# Editing a minibinder against a Bacillaceae GNAT acetyltransferase

The target, a GNAT family acetyltransferase from Bacillaceae: MKWTIDEQDFSWRLAEASDLDSVLSLLQQAGRWLQTKNTTQWDYYVTDLQGNTAEVKESINRHHTYILESGRKAIASITLDDSPSEWDYSIWGEKAIEVPALYVHRMVVHRDYAGKNIGGRLMEWAREVAKEKGKKCIRFDCLASNSGLNQYYQKRYRRVGIANVYGQHSKYEISL

The starting 64-residue binder: MKSPRQQVKENFKELLSVRLIGEIKKKAKTKEEAFEFALKAARFVYPDEEAFELAKDILKNVKL

Computed backbone of the complex, before any changes:
């Protein structure tokens, strides 16, 4: 799949096992940037990257992770889970069982490509995936302390609550 | 050093049990209802045999 943004071409595909380091690099870059923003979101990708690779690798191996490329450079990634994980059940409780949802995790854009609405386009694509899979909604979460991201999300999406699961997490839902 | 997601994964049976006991006390009126509620939730994450045993263990800690 190809996207054109500001007259620049990007290609969009499923991540493969060989893409693990590229995806981890995007997450670590974002984590380093977030350390300048008075939040601890994704600190563990900076302080203990190796100890936090397993879930990323598993998502790639299950074909839930997608990568956006400019040429051969990874510039964004997103993970779409069509069933809730232990994490999602902890955040959403019984709603994870009662309502079929698409769960968005680890949506990340390379810092040099910020401000091009790539995150917004990824979310619109996730809505299409959710509709094709017969889901009732899209769900995602982030640390409540990530004020910039929460401000961005609340202008566009509905925050439905906060869950305290090893930290305060804002919960968002997009009805379909 | 462990992410919140890793901490949930490592402790999930305990986290799930505490949560379900609290919900069962609010919602279930009979032991049968409590068991079915616990089993439905456990099957979401675990294979049938493990889910069945977890639901039985949860029920031991619930008074209706």
């Amino acid at each position: 799949m190809k996207w054109t943004i500001d007259e620049q071409d990007f290609s969009w595909r499923l991540a493969e096992a060989s893409d693990l380091d590229s995806v981890l690099s995007l997450l670590q870059q974002a984590g380093r940037w977030l350390q300048t923003k008075n939040t601890t979101q994704w600190d563990y990708y900076v302080t203990d990257l190796q100890g936090n690779t397993a879930e990323v690798k598993e998502s790639i191996n299950r074909h839930h992770t997608y990568i956006l490329e400019s040429g051969r450079k990874a510039i964004a990634s997103i993970t779409l889970d069509d069933s809730p994980s232990e994490w999602d059940y902890s955040i959403w409780g019984e709603k994870a069982i009662e309502v079929p949802a698409l769960y968005v995790h680890r949506m990340v854009v390379h810092r040099d490509y910020a401000g091009k609405n790539i995150g917004g386009r990824l979310m619109e694509w996730a809505r299409e995936v959710a509709k094709e899979k017969g889901k009732k909604c899209i769900r995602f979460d982030c640390l409540a302390s990530n004020s910039g991201l929460n401000q961005y999300y609340q202008k566009r999406y509905r925050r439905v609550g906060i869950a305290n699961v090893y930290g305060q997490h804002s919960k968002y839902e997009i009805s379909l | 050093m462990k992410s919140p997601r890793q901490q949930v994964k490592e402790n999930f049976k305990e986290l799930l049990s505490v949560r379900l006991i609290g919900e069962i006390k609010k919602k279930a009126k009979t032991k049968e209802e409590a068991f079915e509620f616990a089993l439905k939730a456990a099957r979401f994450v675990y294979p049938d045999e493990e889910a069945f045993e977890l639901a039985k263990d949860i029920l031991k800690n619930v008074k209706l």

The site centres on the target's stretch from Pro84 to Glu98, which mixes aromatic Trp87 and Tyr89 with acidic Glu86 and Glu94. Target Tyr44, Glu55, His105 and Tyr166 also take part. The binder lays its first helix across this surface, with its second near target Pro84 and Ile97.

All structures and binding outcomes here come from computation, not experiment. Each mutant is compared with the template, meaning the best design so far.

## P4I

Binder Pro4, at the start of helix 1, rests against target Tyr44, Trp87 and Tyr166. With isoleucine there, computed binding goes down. Ile4 keeps the latter two but loses Tyr44, suggesting that proline's compact ring fits this aromatic cluster better.

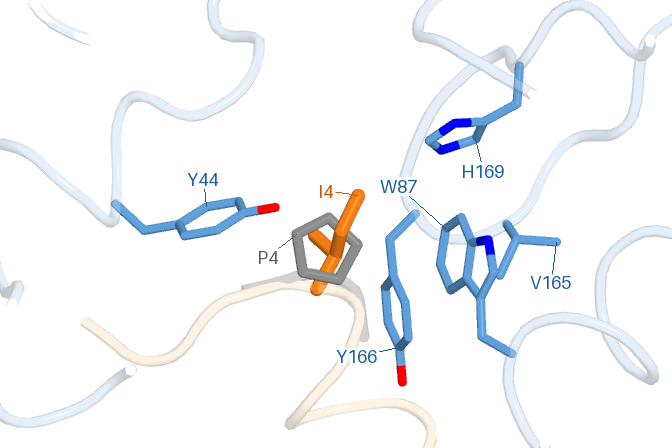
P4I near target Tyr44, Trp87 and Tyr166, with the old side chain gray, the new one orange and target residues blue. Here and below, any dashes link polar atoms that lie close in one sampled model; some don't hold up in repeat predictions, and the text doesn't count them.

## L15K and R19A

In helix 1, binder Leu15 grazes target Tyr166, while binder Arg19 lies against target Tyr89 and Gly93 and hydrogen-bonds to the Ser90 backbone. Predicted binding is sharply reduced, and no reliable docking emerges. Alanine cannot make arginine's side-chain hydrogen bond, but the new lysine may share the blame.

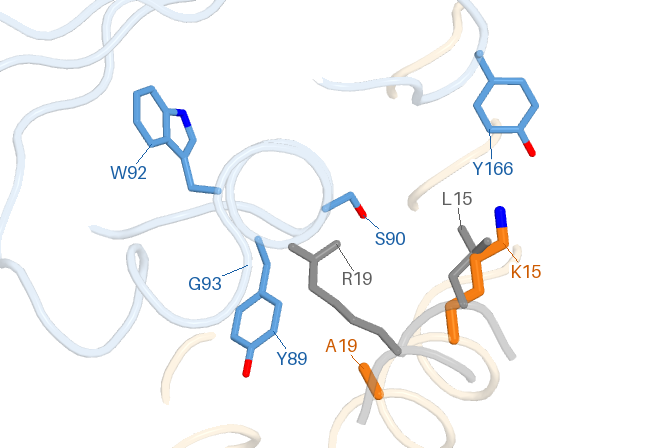
R19A and L15K beside target Tyr89, Ser90, Gly93 and Tyr166.

## Q7R, F12L, R19Q and F44V

Binder Gln7 touches target Tyr166, and binder Phe12 covers target Glu86 and Tyr89. The binder's Arg19 holds the Ser90 backbone of the target, and its Phe44, in helix 2, meets target Pro84 and Ile97. Together, these edits are expected to hurt badly. The model finds no convincing placement, and the cause cannot be narrowed to one edit.

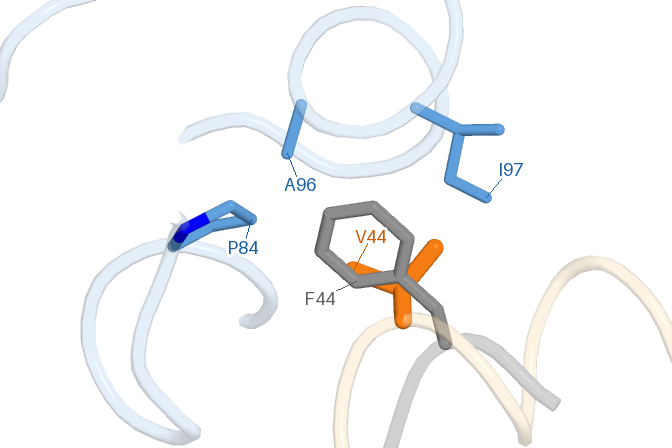
F44V near target Pro84, Ala96 and Ile97.

## L16V

Binder Leu16 leans on target Tyr89 from helix 1. Shortening it to valine makes the modelled interface deteriorate severely, leaving no trustworthy binding mode. Valine has less reach and suits helices less well, and either could matter.

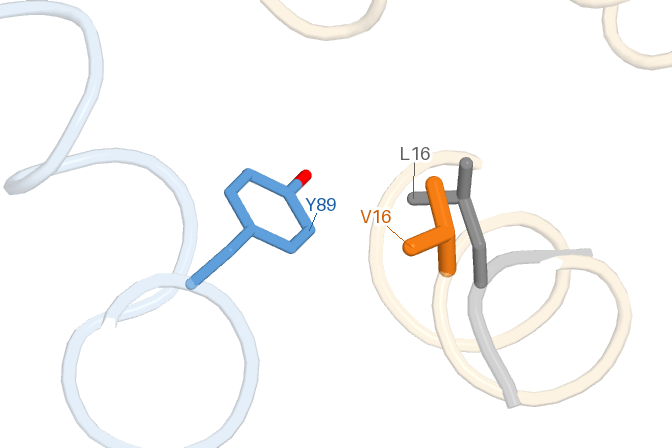
L16V beside target Tyr89.

## N11I and L20K

Binder Asn11 hydrogen-bonds to target Tyr166, and binder Leu20 only brushes target Tyr89 and Glu94. Computed binding falls steeply, with the binder's position left uncertain. Isoleucine cannot keep the hydrogen bond, a plausible cost, though Lys20 is not tested separately.

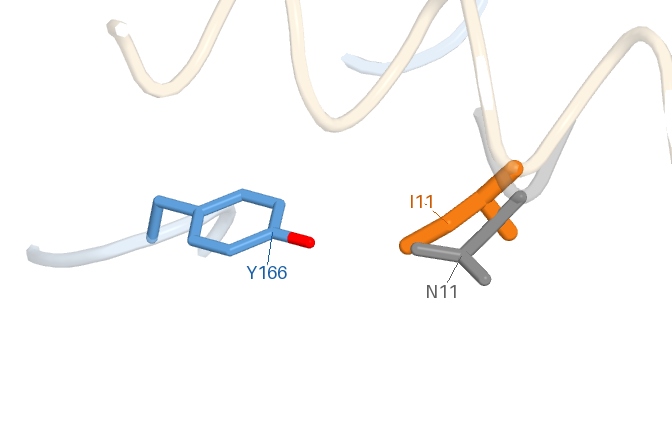
N11I beside target Tyr166.

## R5Q, L15H, L16R and F37H

Binder Arg5 forms a salt bridge with target Glu55, hydrogen-bonds to His105 and lies against Trp87. The binder's Leu15, Leu16 and Phe37 touch the target's Tyr166 (faintly), Tyr89 and Glu94, respectively. Predicted binding is greatly reduced, and no dependable complex forms. Losing the charge at position 5 and making hydrophobic positions polar could both contribute.

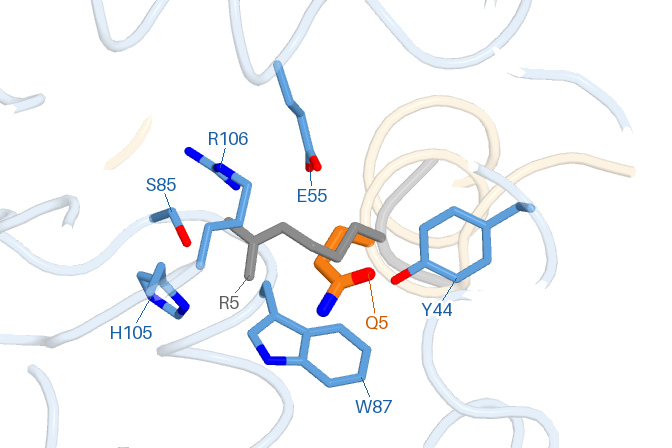
R5Q among target Glu55, Trp87, His105 and Arg106.

## Q7Y and L15D

Binder Gln7 sits against target Tyr166, which binder Leu15 just reaches. The modelled interface deteriorates. Tyr7 keeps its partner, but Asp15 has no stable contact, and binder Arg19 loses its bond to the target's Ser90 backbone. Aspartate may be a poor choice mid-helix near an acidic surface, although the edits are not separated.

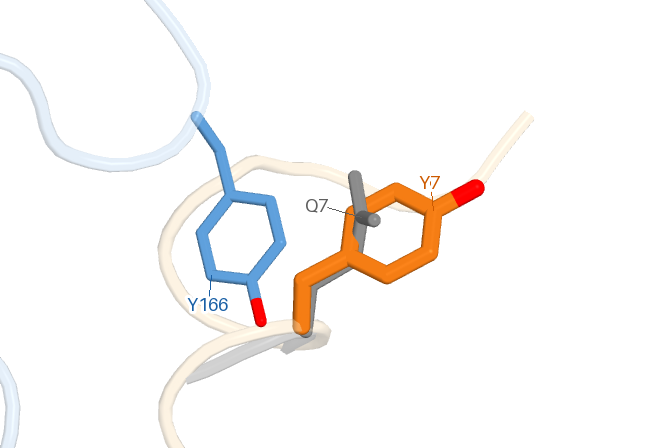
Q7Y beside target Tyr166.

## F37Y and A41R

In helix 2, binder Phe37 contacts target Glu94, while binder Ala41 only skims target Tyr89, Glu94 and Ile97. This pair is expected to help, and the mutant becomes the template.

Tyr37 hardly meets the target, but Arg41 reaches Glu94 and Ile97, and binder Lys27 gains a salt bridge with target Glu94. A long, positive side chain plausibly suits a hydrophobic spot bordered by acids, though neither edit is isolated.

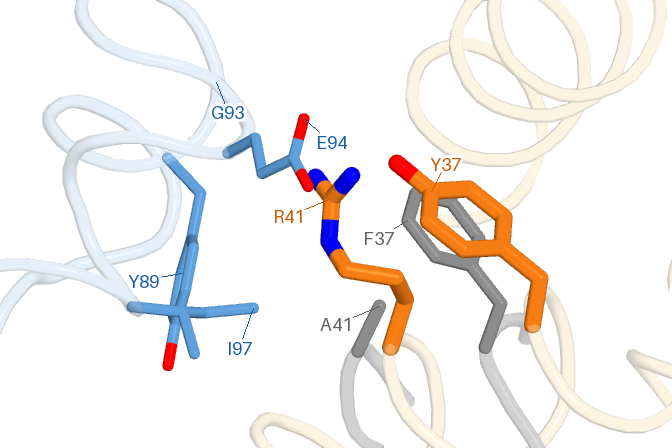
A41R and F37Y near target Tyr89, Glu94 and Ile97.

## P4M and R5D

Binder Pro4 nestles among target Tyr44, Trp87 and Tyr166, and binder Arg5 pairs with target Glu55. Computed binding drops heavily, and the mutant cannot be placed with confidence. Aspartate would probably repel Glu55, while methionine gives up the proline ring.

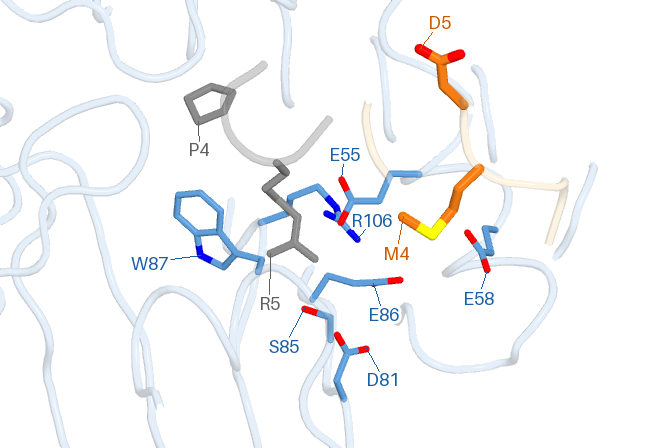
R5D and P4M laid onto the earlier design's pose, near target Glu55, Glu86, Trp87 and Arg106.

## R41H

Binder Arg41 lies along target Glu94 and Ile97. With histidine, predicted binding is essentially unchanged, so the template keeps arginine. His41 touches both residues and adds target Tyr89. Since histidine is mostly neutral, filling this space may matter more than carrying a charge.

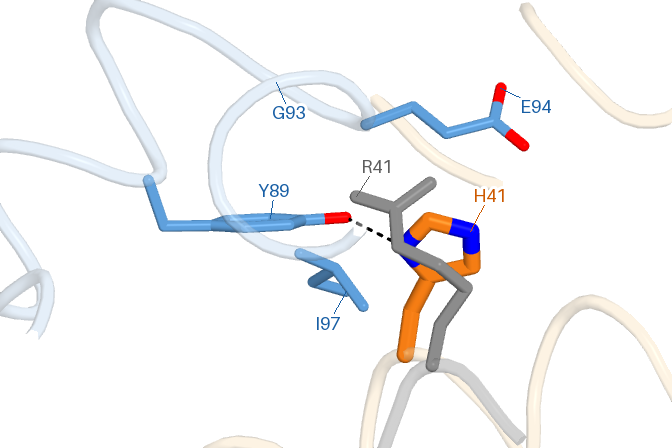
R41H near target Tyr89, Glu94 and Ile97.

## K9F and Y37N

Binder Lys9 makes a salt bridge with target Glu58, and binder Tyr37 is at the fringe of target Glu94. The modelled interface deteriorates markedly. Phe9 merely brushes target Glu86, Asn37 has no lasting contact, and the bridge from binder Lys27 to target Glu94 disappears. Lost charge pairing may contribute, although binder Arg41 now bridges to Glu94 instead.

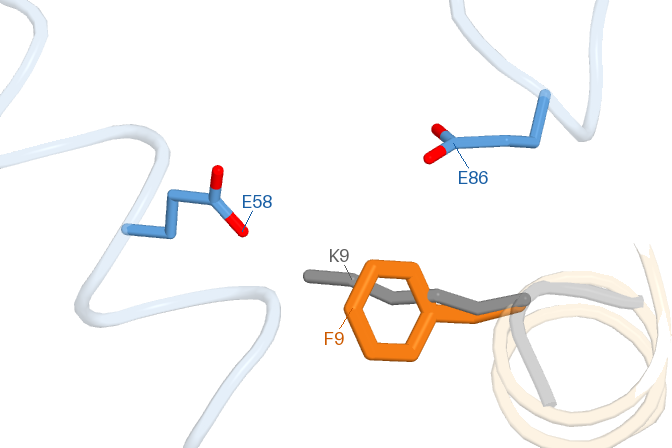
K9F near target Glu58 and Glu86.

## Q7L, L16M, F44V and Y46L

In this template, binder Gln7 contacts target Tyr166 and binder Phe44 contacts target Tyr89 and Ile97. Binder Leu16 and the loop residue Tyr46 have no steady partners. Computed binding goes up substantially, and all these edits are carried forward.

Leu7 stays on target Tyr166, Met16 reaches Tyr89, Val44 sits against Pro84 and Ile97, and Leu46 grazes Glu86. Binder Gln6 also gains a hydrogen bond to the target's Gly51 backbone. Better hydrophobic fit is a reasonable guess, but no edit can take sole credit. F44V also appeared in an earlier losing mutant, so a group's outcome need not apply to each member.

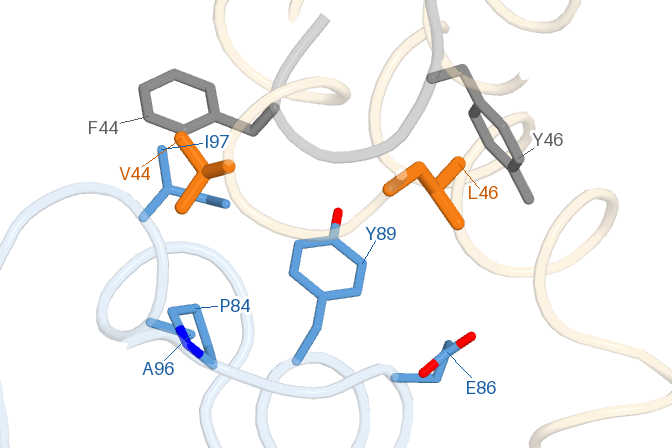
F44V and Y46L near target Pro84, Glu86, Tyr89 and Ile97.

## L15I

Binder Leu15 now rests on target Tyr89. Swapping it for its isomer improves predicted binding, and Ile15 joins the template. It only just touches target Ser90, while binder Arg19 gains packing against that serine. The benefit may be indirect, since Ile15's own contacts do not explain it.

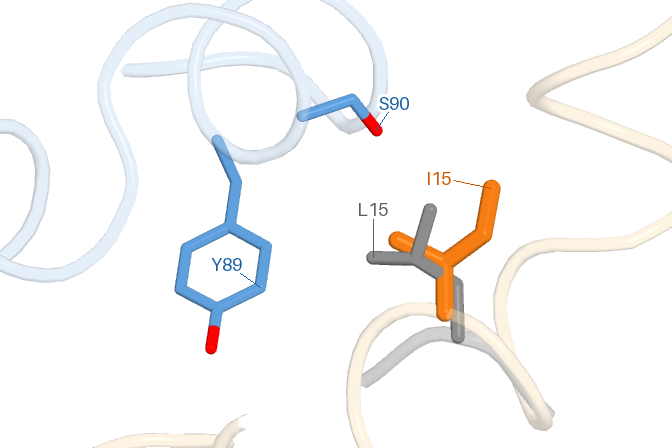
L15I beside target Tyr89 and Ser90.

## V45T

Binder Val45, in helix 2, is tucked against target Glu86 and Tyr89. Threonine is nearly the same size, yet computed binding goes down sharply. Thr45 touches target Pro84 instead, and binder Arg41 loses a salt bridge with target Glu98. Replacing a methyl with a hydroxyl probably spoils a spot that favors nonpolar packing.

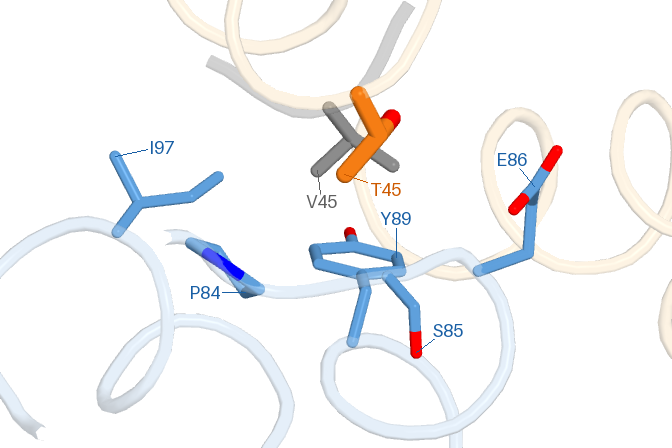
V45T near target Pro84, Glu86 and Tyr89.

## S3E, V8A, F12M and R41K

Binder Ser3 touches target Tyr44 and hydrogen-bonds to Asn52, while binder Val8 sits among target Glu86, Trp87, Ser90 and Tyr166. Binder Phe12 covers target Glu86 and Tyr89, and binder Arg41 meets target Ile97 and Glu98. The combination is expected to hurt considerably.

Glu3 and Met12 keep their neighbors, and Lys41 bridges to target Glu94 instead of Glu98. Ala8 retains only target Trp87, making the vacated space a likely but unproven culprit.

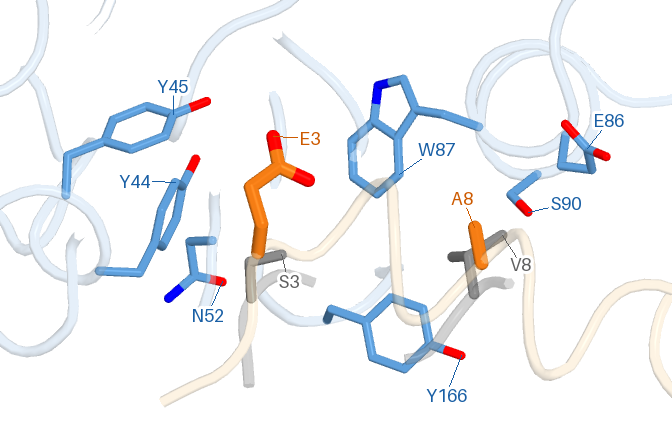
V8A and S3E near target Tyr44, Asn52, Trp87 and Tyr166.

## L7H

Binder Leu7 lies against target Tyr166. Histidine leaves computed binding about level, and leucine stays. His7 keeps the same contact, so this position apparently need not be strictly hydrophobic.

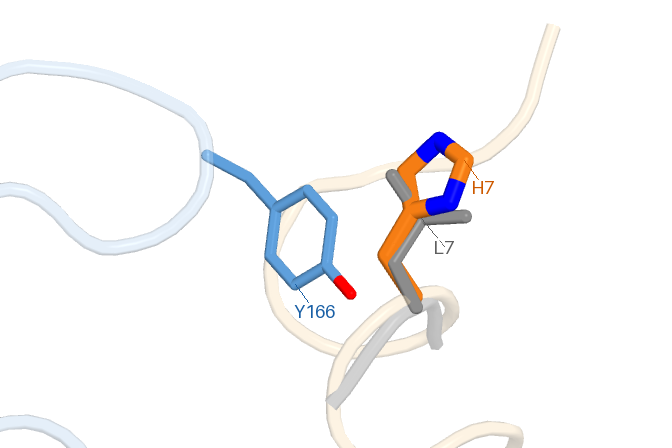
L7H beside target Tyr166.

## P4A, R5M, L7F and M16W

Binder Pro4 touches target Tyr44, Trp87 and Tyr166, and binder Arg5 bonds to target Glu55 and His105. The binder's Leu7 and Met16 rest on target Tyr166 and Tyr89, respectively. Predicted binding is much reduced.

Ala4 loses target Tyr44, Met5 makes neither of arginine's bonds, and binder Asn11 loses its hydrogen bond to target Tyr166. Phe7 keeps its contact and Trp16 spreads onto target Gly93 and Ile97, but extra bulk seemingly cannot offset those losses.

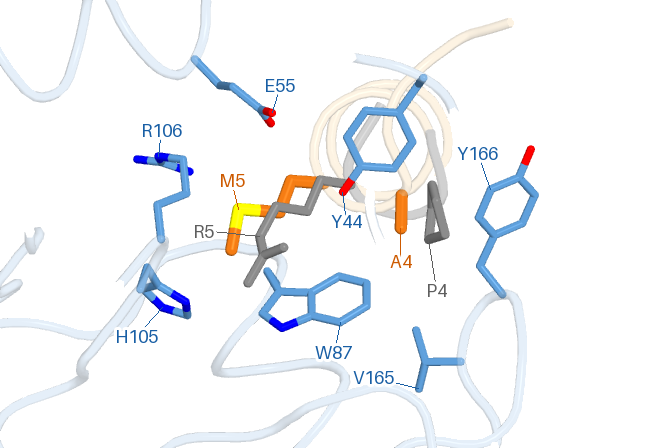
R5M and P4A near target Tyr44, Glu55, Trp87 and His105.

## L7S and F12W

Binder Leu7 meets target Tyr166, and binder Phe12 meets target Glu86 and Tyr89. The modelled interface deteriorates strongly. Both replacements keep those partners, but the binder's Gln6 and Arg19 lose hydrogen bonds to the target's Gly51 and Tyr89 backbones, and its Arg41 loses target Glu98. Tryptophan may displace the helix, though serine's small size could also matter.

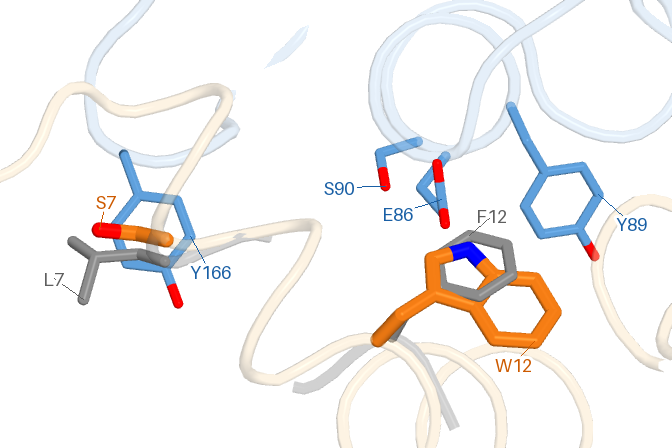
F12W and L7S near target Glu86, Tyr89 and Tyr166.

## What this target wants

The best design carries Q7L, L15I, L16M, F37Y, A41R, F44V and Y46L. Its modelled interface is confident, and its predicted binding is far better than the start's.

Its sequence: MKSPRQLVKENFKEIMSVRLIGEIKKKAKTKEEAFEYALKRARVVLPDEEAFELAKDILKNVKL

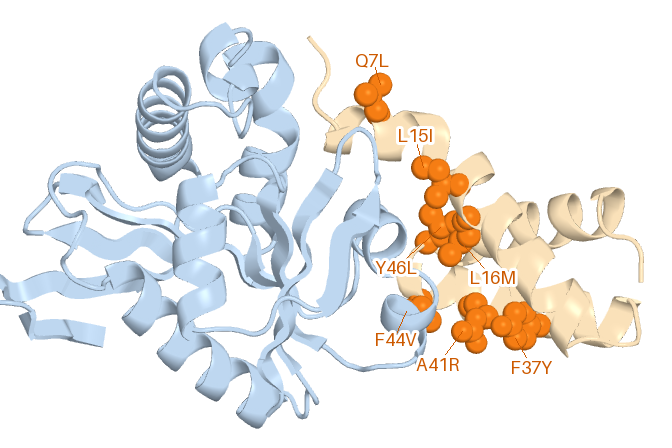
The final complex, with the target pale blue, the binder pale orange and side chains that differ from the start as orange spheres.

Along binder helix 1, the predictions favor compact Pro4 and Val8 against target Trp87 and Tyr166, with Phe12 and a long hydrophobic residue such as Met16 on target Tyr89. Isoleucine beats leucine at binder position 15, while position 7 accepts leucine or histidine. They also favor keeping the binder's polar anchors: Arg5 for target Glu55 and His105, Asn11 for Tyr166, and Arg19 for the backbone of Tyr89 and Ser90. The evidence for these anchors, and for Val8 and Phe12, comes only from combined edits.

On binder helix 2, the predictions favor arginine or histidine at 41, beside target Ile97, and nonpolar valine at 45, against target Glu86 and Tyr89. Valine at 44 fits beside target Pro84 in the best design.

The clearest things to avoid, each predicted to hurt on its own, are isoleucine at binder position 4, valine at 16 and threonine at 45. Even conservative-looking edits can be costly on this surface.